Designing a minibinder against UPF0235 protein EYO01_00635

The target was UPF0235 protein EYO01_00635, from Phycisphaerales.

Target sequence: MKTIERTCNGVKIIVKVVPNASRDEISGMIGDRLKVRVKSAPESGKANKAVCELIAGVLHLNVRQVTICSGNTNQIKTVEIKDISVTTVAEKLGLK

Starting binder sequence: MTKEELLRLEDALDDFQYAVYMAFVRYLNGKGAAEKVKNNPTWQEILAKHDEAVAIIERLIKEVEQQ

Folding the sequences together gives this model.
């Protein structure tokens, strides 16, 4: 079971989103999922945008490289990150 | 307590908060329910208490990490 999977253009990550949090932060792993806290409410795509911006910031990437490819209305989301390796993502997120 | 146990407790607090939010949204029913929940004083109290509880757990995690 892998939290981070290689794709042809980069990687995919399974995240658990905690909306309505006191601040935006990446909180580490819970099971096989990366926990991501965002201040935004879950409705109207606000949380999705906050998640992409937070991940891009932590990885020092452009936000256009970070997209939600499934789970748009679900706490558990699959995030695709373009033009980055599994190793780099794992290192920058402290996953090994 | 271990770090893993503390992380699971924190996650349970997060799941509780999410479930409460969704219950309020369902109870208020209709358009604008999310905005009405945002301004509900009981919900705001729950947010504050959740924040306090998470902060305690985060402090305990740091203590365990320093052992």
């Amino acid at each position: 079971m892998k939290t981070i999977e290689r794709t042809c253009n980069g990687v995919k990550i399974i995240v658990k989103v905690v909306p309505n949090a006191s601040r935006d932060e990446i909180s580490g792993m819970i099971g096989d999922r990366l926990k991501v806290r965002v201040k935004s409410a879950p409705e109207s795509g606000k949380a999705n945008k906050a998640v992409c911006e937070l991940i891009a910031g932590v990885l020092h990437l452009n936000v256009r490289q970070v997209t939600i490819c499934s789970g748009n209305t679900n706490q558990i989301k699959t995030v695709e990150i373009k033009d980055i390796s599994v190793t780099t993502v794992a290192e920058k997120l402290g996953l090994k | 307590m271990t770090k893993e146990e503390l992380l699971r407790l924190e996650d349970a607090l997060d799941d509780f908060q999410y479930a409460v939010y969704m219950a309020f949204v369902r109870y208020l029913n209709g358009k604008g329910a999310a905005e009405k929940v945002k301004n509900n004083p009981t919900w705001q109290e729950i947010l504050a208490k959740h924040d306090e509880a998470v902060a305690i757990i985060e402090r305990l995690i740091k203590e365990v990490e320093q052992q």

Every structure and outcome described here was predicted by computer, and none was measured.

The first trial made the swaps E10L/Q17K in helix 1 of the binder. E10 had formed a salt bridge with target R37, while Q17 had only grazed target P19 and N20. Predicted binding was reduced, and the starting design was kept. K17 lay against N20 and hydrogen-bonded to the backbone of both target residues, but L10 made little contact, and binder D11 stopped packing against target K35. The lost salt bridge probably outweighed the new hydrogen bonds.

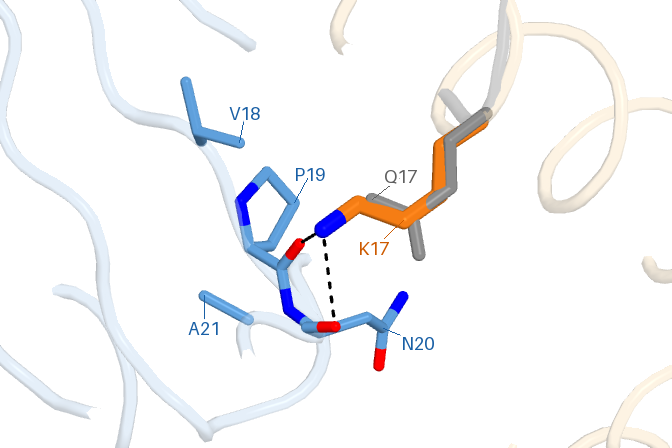
Q17K beside target V18, P19, N20 and A21, with the old side chain gray, the new one orange and target residues blue. Dashes in these pictures mark polar contacts in a single prediction; only those that persist from model to model count as bonds in the text.

The second trial, D11R/D15M, replaced two helix 1 aspartates. Both had formed salt bridges with target K16, and D11 had also paired with target K35 and rested against I30. The variant was far inferior by the score. It could not be placed reliably on the target, so its contacts were unknown. Removing two negative charges and adding a positive one beside lysines plausibly turned attraction into repulsion.

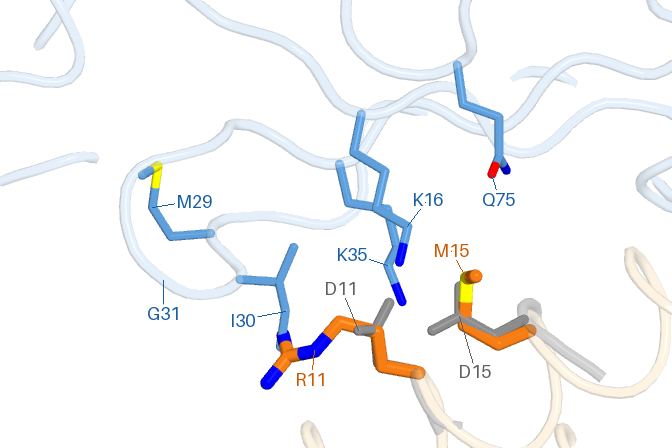
D11R/D15M laid onto the earlier design's pose, near target K16, I30 and K35.

In the third trial, A34L/L47I changed a helix 2 alanine that sat against target E43 and a helix 3 leucine that brushed target N20. The modelled interface deteriorated. L34 hardly reached E43 and I47 remained marginal, although binder Q17 gained a hydrogen bond to the backbone of target P19. Leucine may have fitted less well than the small alanine, but the two swaps were not tested separately.

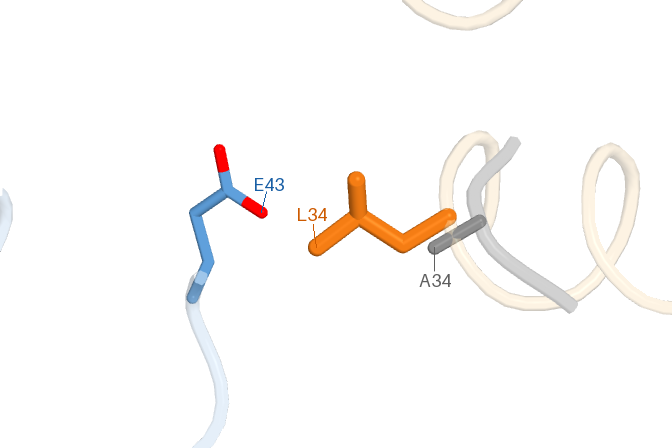
A34L beside target E43.

The fourth trial combined Y21D/H50E. In helix 1, Y21 had lain against target N20, P42 and E43 and hydrogen-bonded to E43, while H50 in helix 3 had just reached target R37. Predicted binding was greatly reduced. D21 still touched P42 and hydrogen-bonded to N20, but lost E43, and E50 found no lasting partner. Binder L47 replaced W43 against target N20. A short aspartate probably could not span these target loops as the tyrosine had, and its charge would not suit E43.

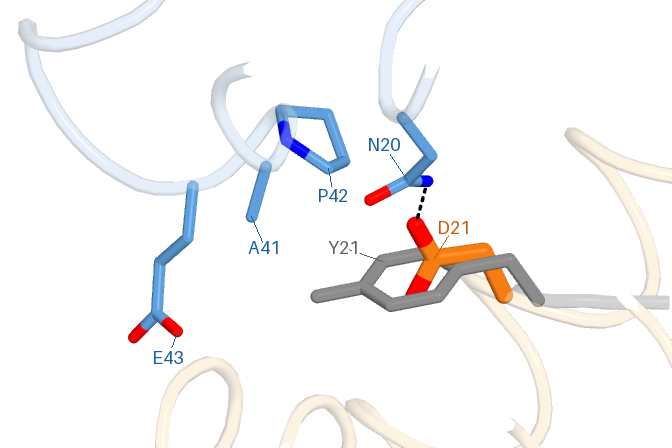
Y21D among target N20, A41, P42 and E43.

The fifth trial introduced V25Y/D51Y. V25 in helix 1 had made only glancing contact with target E43, as had D51 in helix 3 with target S22. The modelled interface improved, and this variant became the best design so far, passing both swaps to subsequent trials. Y25 settled against E43, while Y51 lay on target A21 and S22 and hydrogen-bonded to the backbone of N20 and A21. Binder Q17 gained its bond to the target P19 backbone, though binder D11 lost its packing against target K35. The longer side chains apparently closed gaps to the target's loops, and either or both could have been responsible.

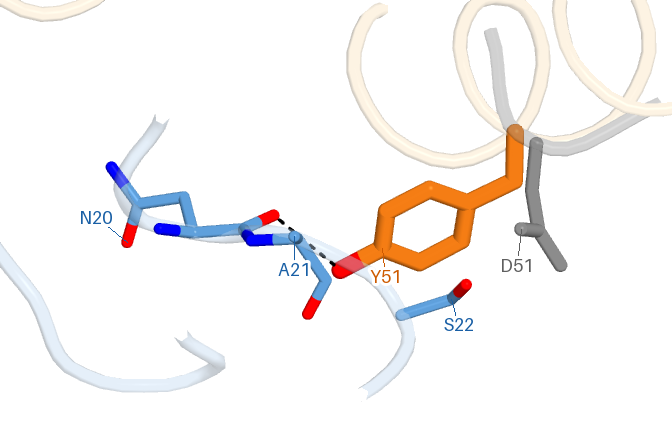
D51Y beside target N20, A21 and S22.

The sixth trial applied D11L/Q17E to this new design, in which D11 paired with target K16 and K35 and touched I30, and Q17 bonded to the target P19 backbone. By the score, the result was far inferior. L11 rested against K16 and I30 without salt bridges, E17 lost the backbone bond, and binder W43 left target N20. A new salt bridge from binder E10 to K35 did not make up the difference. Both swaps may have hurt, since leucine cannot balance a lysine's charge and charged glutamate cannot donate a hydrogen bond to a backbone carbonyl.

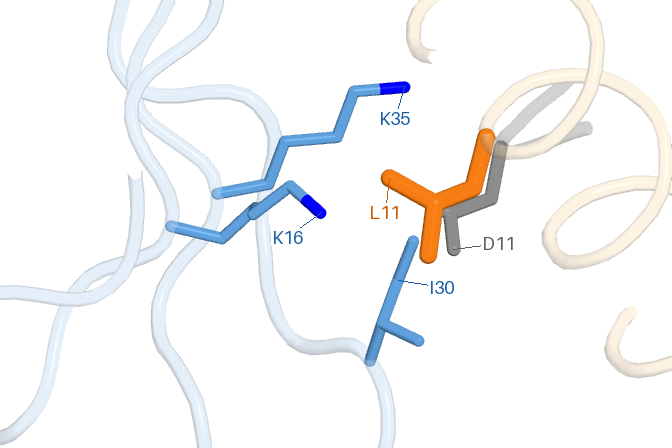
D11L among target K16, I30 and K35.

The seventh trial, D11H/Y18F, altered the same lysine-paired aspartate and a helix 1 tyrosine that lay across target P19, P42 and Q75. Predicted binding was reduced. F18 preserved the tyrosine's contacts, whereas H11 retained only target I30. The missing salt bridges were therefore the likelier cause.

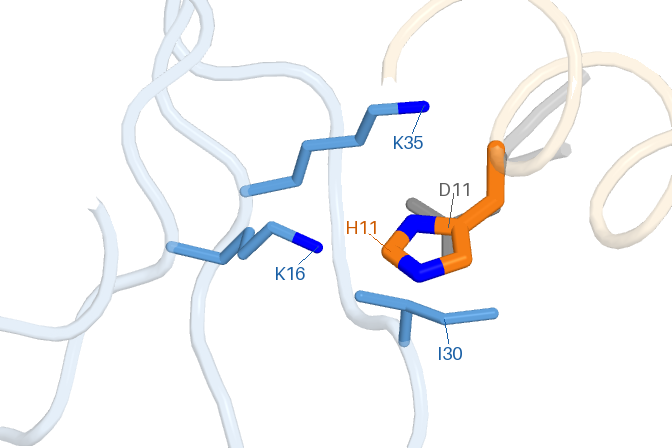
D11H among target K16, I30 and K35.

D14Q/Q17T followed in the eighth trial. D14, in helix 1, had touched target V18 and formed salt bridges with K35 and R37, while Q17 had held the target P19 backbone. The modelled interface deteriorated. Q14 stayed against V18 but offered only a hydrogen bond to K35 in place of the bridges, and T17 had no persistent contact. A neutral amide was probably a poorer partner for two positive side chains, and threonine seemed too short to reach the loop.

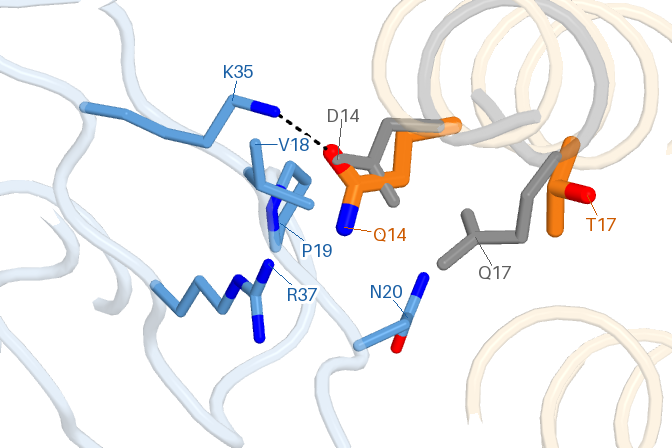
D14Q/Q17T near target V18, P19, N20, K35 and R37.

The ninth trial tested E10Q/Y18L, replacing the glutamate paired with target R37 and the ring lying on target P19, P42 and Q75. Predicted binding was essentially unchanged, and the swaps were not kept. Q10 hydrogen-bonded to R37, L18 retained P42 and Q75, and binder Q17 gained a hydrogen bond to target N20. Each replacement seemed to preserve enough of the old role, polar at position 10 and space-filling at position 18.

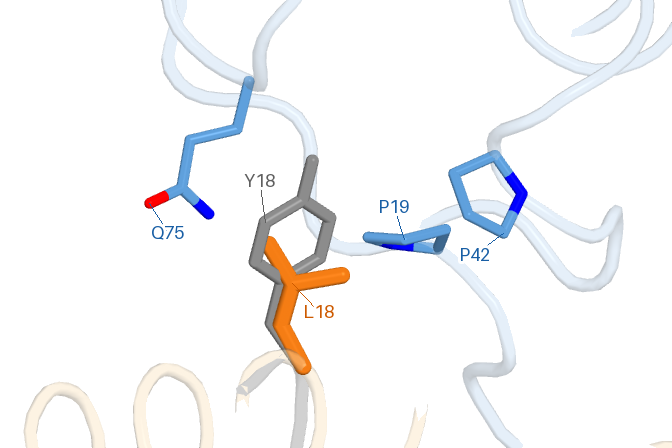
Y18L beside target P19, P42 and Q75.

In the tenth trial, Y18S/A34R exchanged that same ring and the alanine next to target E43. The variant proved inferior by the score. S18 kept only a hydrogen bond to target Q75. R34 reached target A41 and bonded to the backbone of P42 and E43, but binder Y21 lost its hydrogen bond to E43. The added polar contacts probably could not repay the loss of nonpolar cover over the target's prolines.

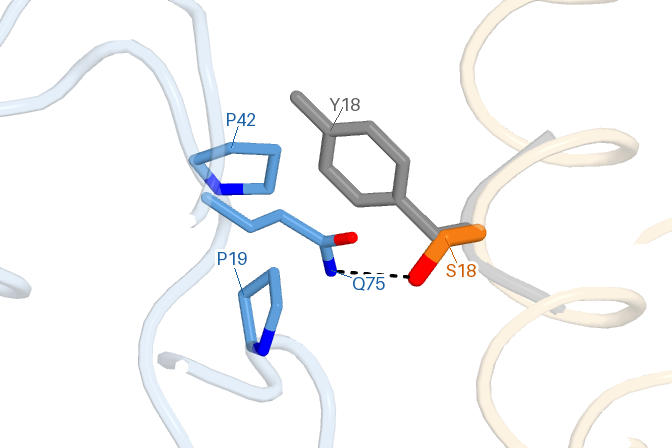
Y18S beside target P19, P42 and Q75.

The eleventh trial, D11E/Y25W, enlarged both the acid bridging target K16 and K35 and the ring resting on target E43. Predicted binding was reduced. E11 kept target K16 and I30 but lost K35, which paired with binder E10 instead, and W25 scarcely met E43. Although charge and aromatic character were conserved, side-chain length and shape apparently mattered at one or both sites.

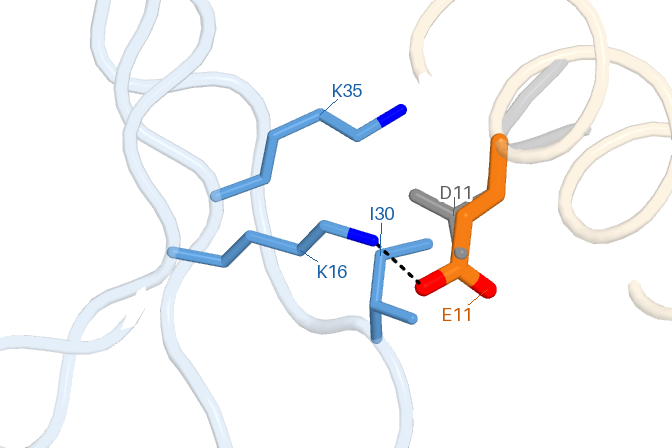
D11E among target K16, I30 and K35.

The twelfth trial made K31P/A33S, in a binder loop and the adjoining helix 2, where neither old residue had touched the target consistently. The variant was superior by the score and became the best design so far, with both swaps carried forward. The new residues made no lasting target contact either. Elsewhere, binder E58 lost both a salt bridge with target R23 and a close approach to the like-charged target E25. The contacts did not clearly explain the gain, though proline may have stiffened the loop.

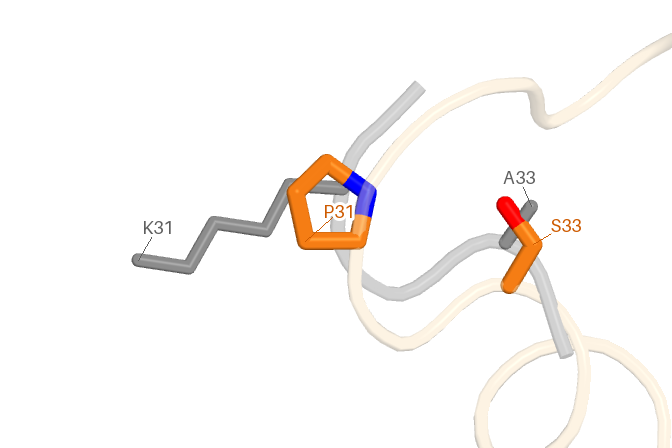
K31P/A33S, with no target residue close enough to be drawn.

The thirteenth trial placed Q44R/A48S in helix 3, again at positions without regular target contact. The modelled interface was about as good as before, and neither swap was retained. R44 and S48 also stayed clear of the target, which probably explained their small effect.

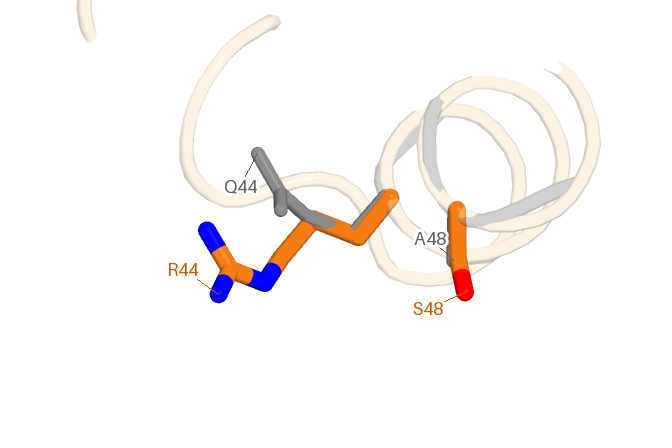
Q44R/A48S, with no target residue close enough to be drawn.

In the fourteenth trial, E10I/E58M removed the glutamate paired with target R37 and a helix 3 glutamate that skimmed the same arginine. The modelled interface deteriorated sharply. I10 only brushed target K35 and R37, and M58 had no stable partner. Together with the earlier leucine and glutamine variants, this suggested that binder position 10 needed a polar group for R37, although the swap at 58 may have added to the loss.

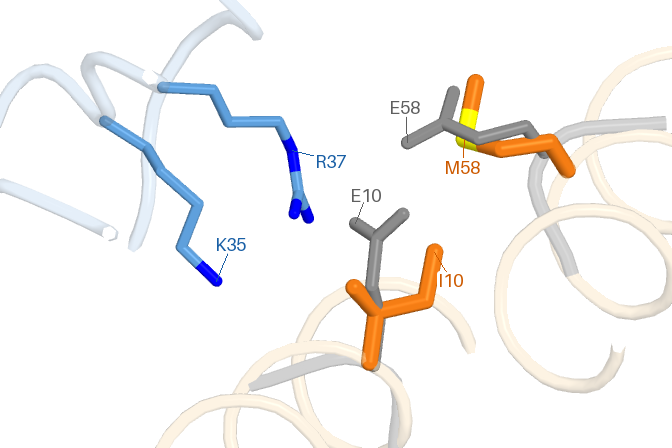
E10I/E58M near target K35 and R37.

The fifteenth trial, Q17D/Y18D, replaced the glutamine bonded to the target P19 backbone and the tyrosine covering target P19, P42 and Q75. Predicted binding was much reduced. D17 lost steady contact, and D18 made very little. Binder Y21 and W43 also stopped packing against target N20, and binder Y51 lost its bond to the target A21 backbone. Short, charged side chains probably suited the proline surface poorly enough to loosen neighboring contacts.

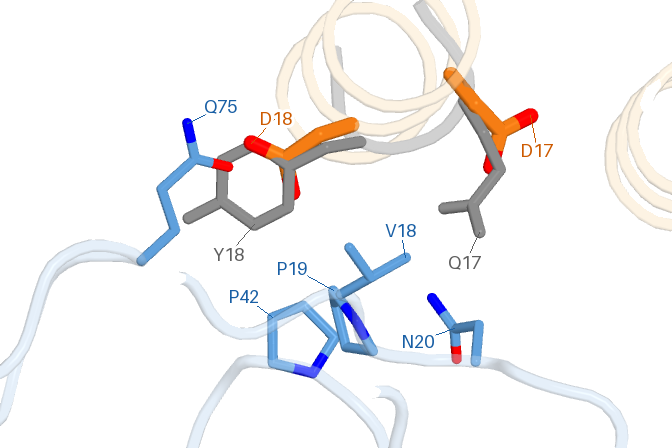
Q17D/Y18D near target V18, P19, N20, P42 and Q75.

The sixteenth trial used Q17Y/H50F, changing the same backbone-bonded glutamine and the histidine at the edge of target R37. This design was far inferior by the score. Y17 found no lasting contact, and F50 only grazed target V18, N20 and R37. Binder W43 left N20, and binder Y51 lost its bond to target A21. Binder E58 gained a salt bridge with R37 but approached the negative target E25. The larger rings may have disturbed how the binder sat against the loop around target N20.

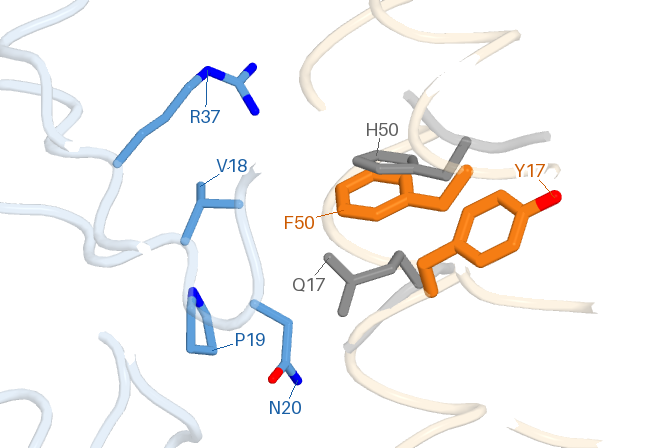
Q17Y/H50F near target V18, P19, N20 and R37.

The best design overall came from the twelfth trial and carried V25Y/K31P/A33S/D51Y. It was superior to the start by the score, and its interface was predicted with confidence.

Final binder sequence: MTKEELLRLEDALDDFQYAVYMAFYRYLNGPGSAEKVKNNPTWQEILAKHYEAVAIIERLIKEVEQQ

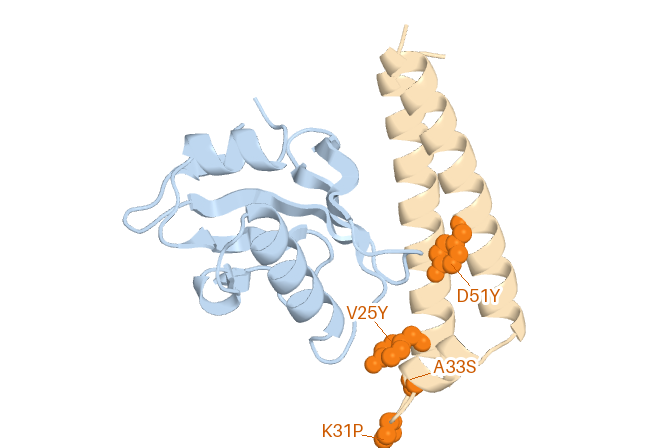
The whole final complex, with the target pale blue, the binder pale orange and the side chains of V25Y/K31P/A33S/D51Y as orange spheres.

The predictions favored a binder that met the target's positive strand residues K16, K35 and R37 with an acidic helix face made of E10, D11, D14 and D15. Every variant that replaced D11 fared worse, whereas glutamine appeared tolerable at position 10. Against the target's loops, they favored a hydrogen-bonding glutamine at binder position 17, a bulky side chain at 18 (tyrosine, or perhaps leucine), and tyrosines at 21, 25 and 51, supported by a small A34 and by W43. Binder P31 and S33 were favored together without steady target contact.

Because the swaps came in pairs, these single-position preferences remained inferences. The changes to avoid, by the predictions, were nonpolar or positive residues on the acidic face, short polar or acidic residues in place of the binder's rings at 18 and 21, and extra bulk at 17, 34 or 50.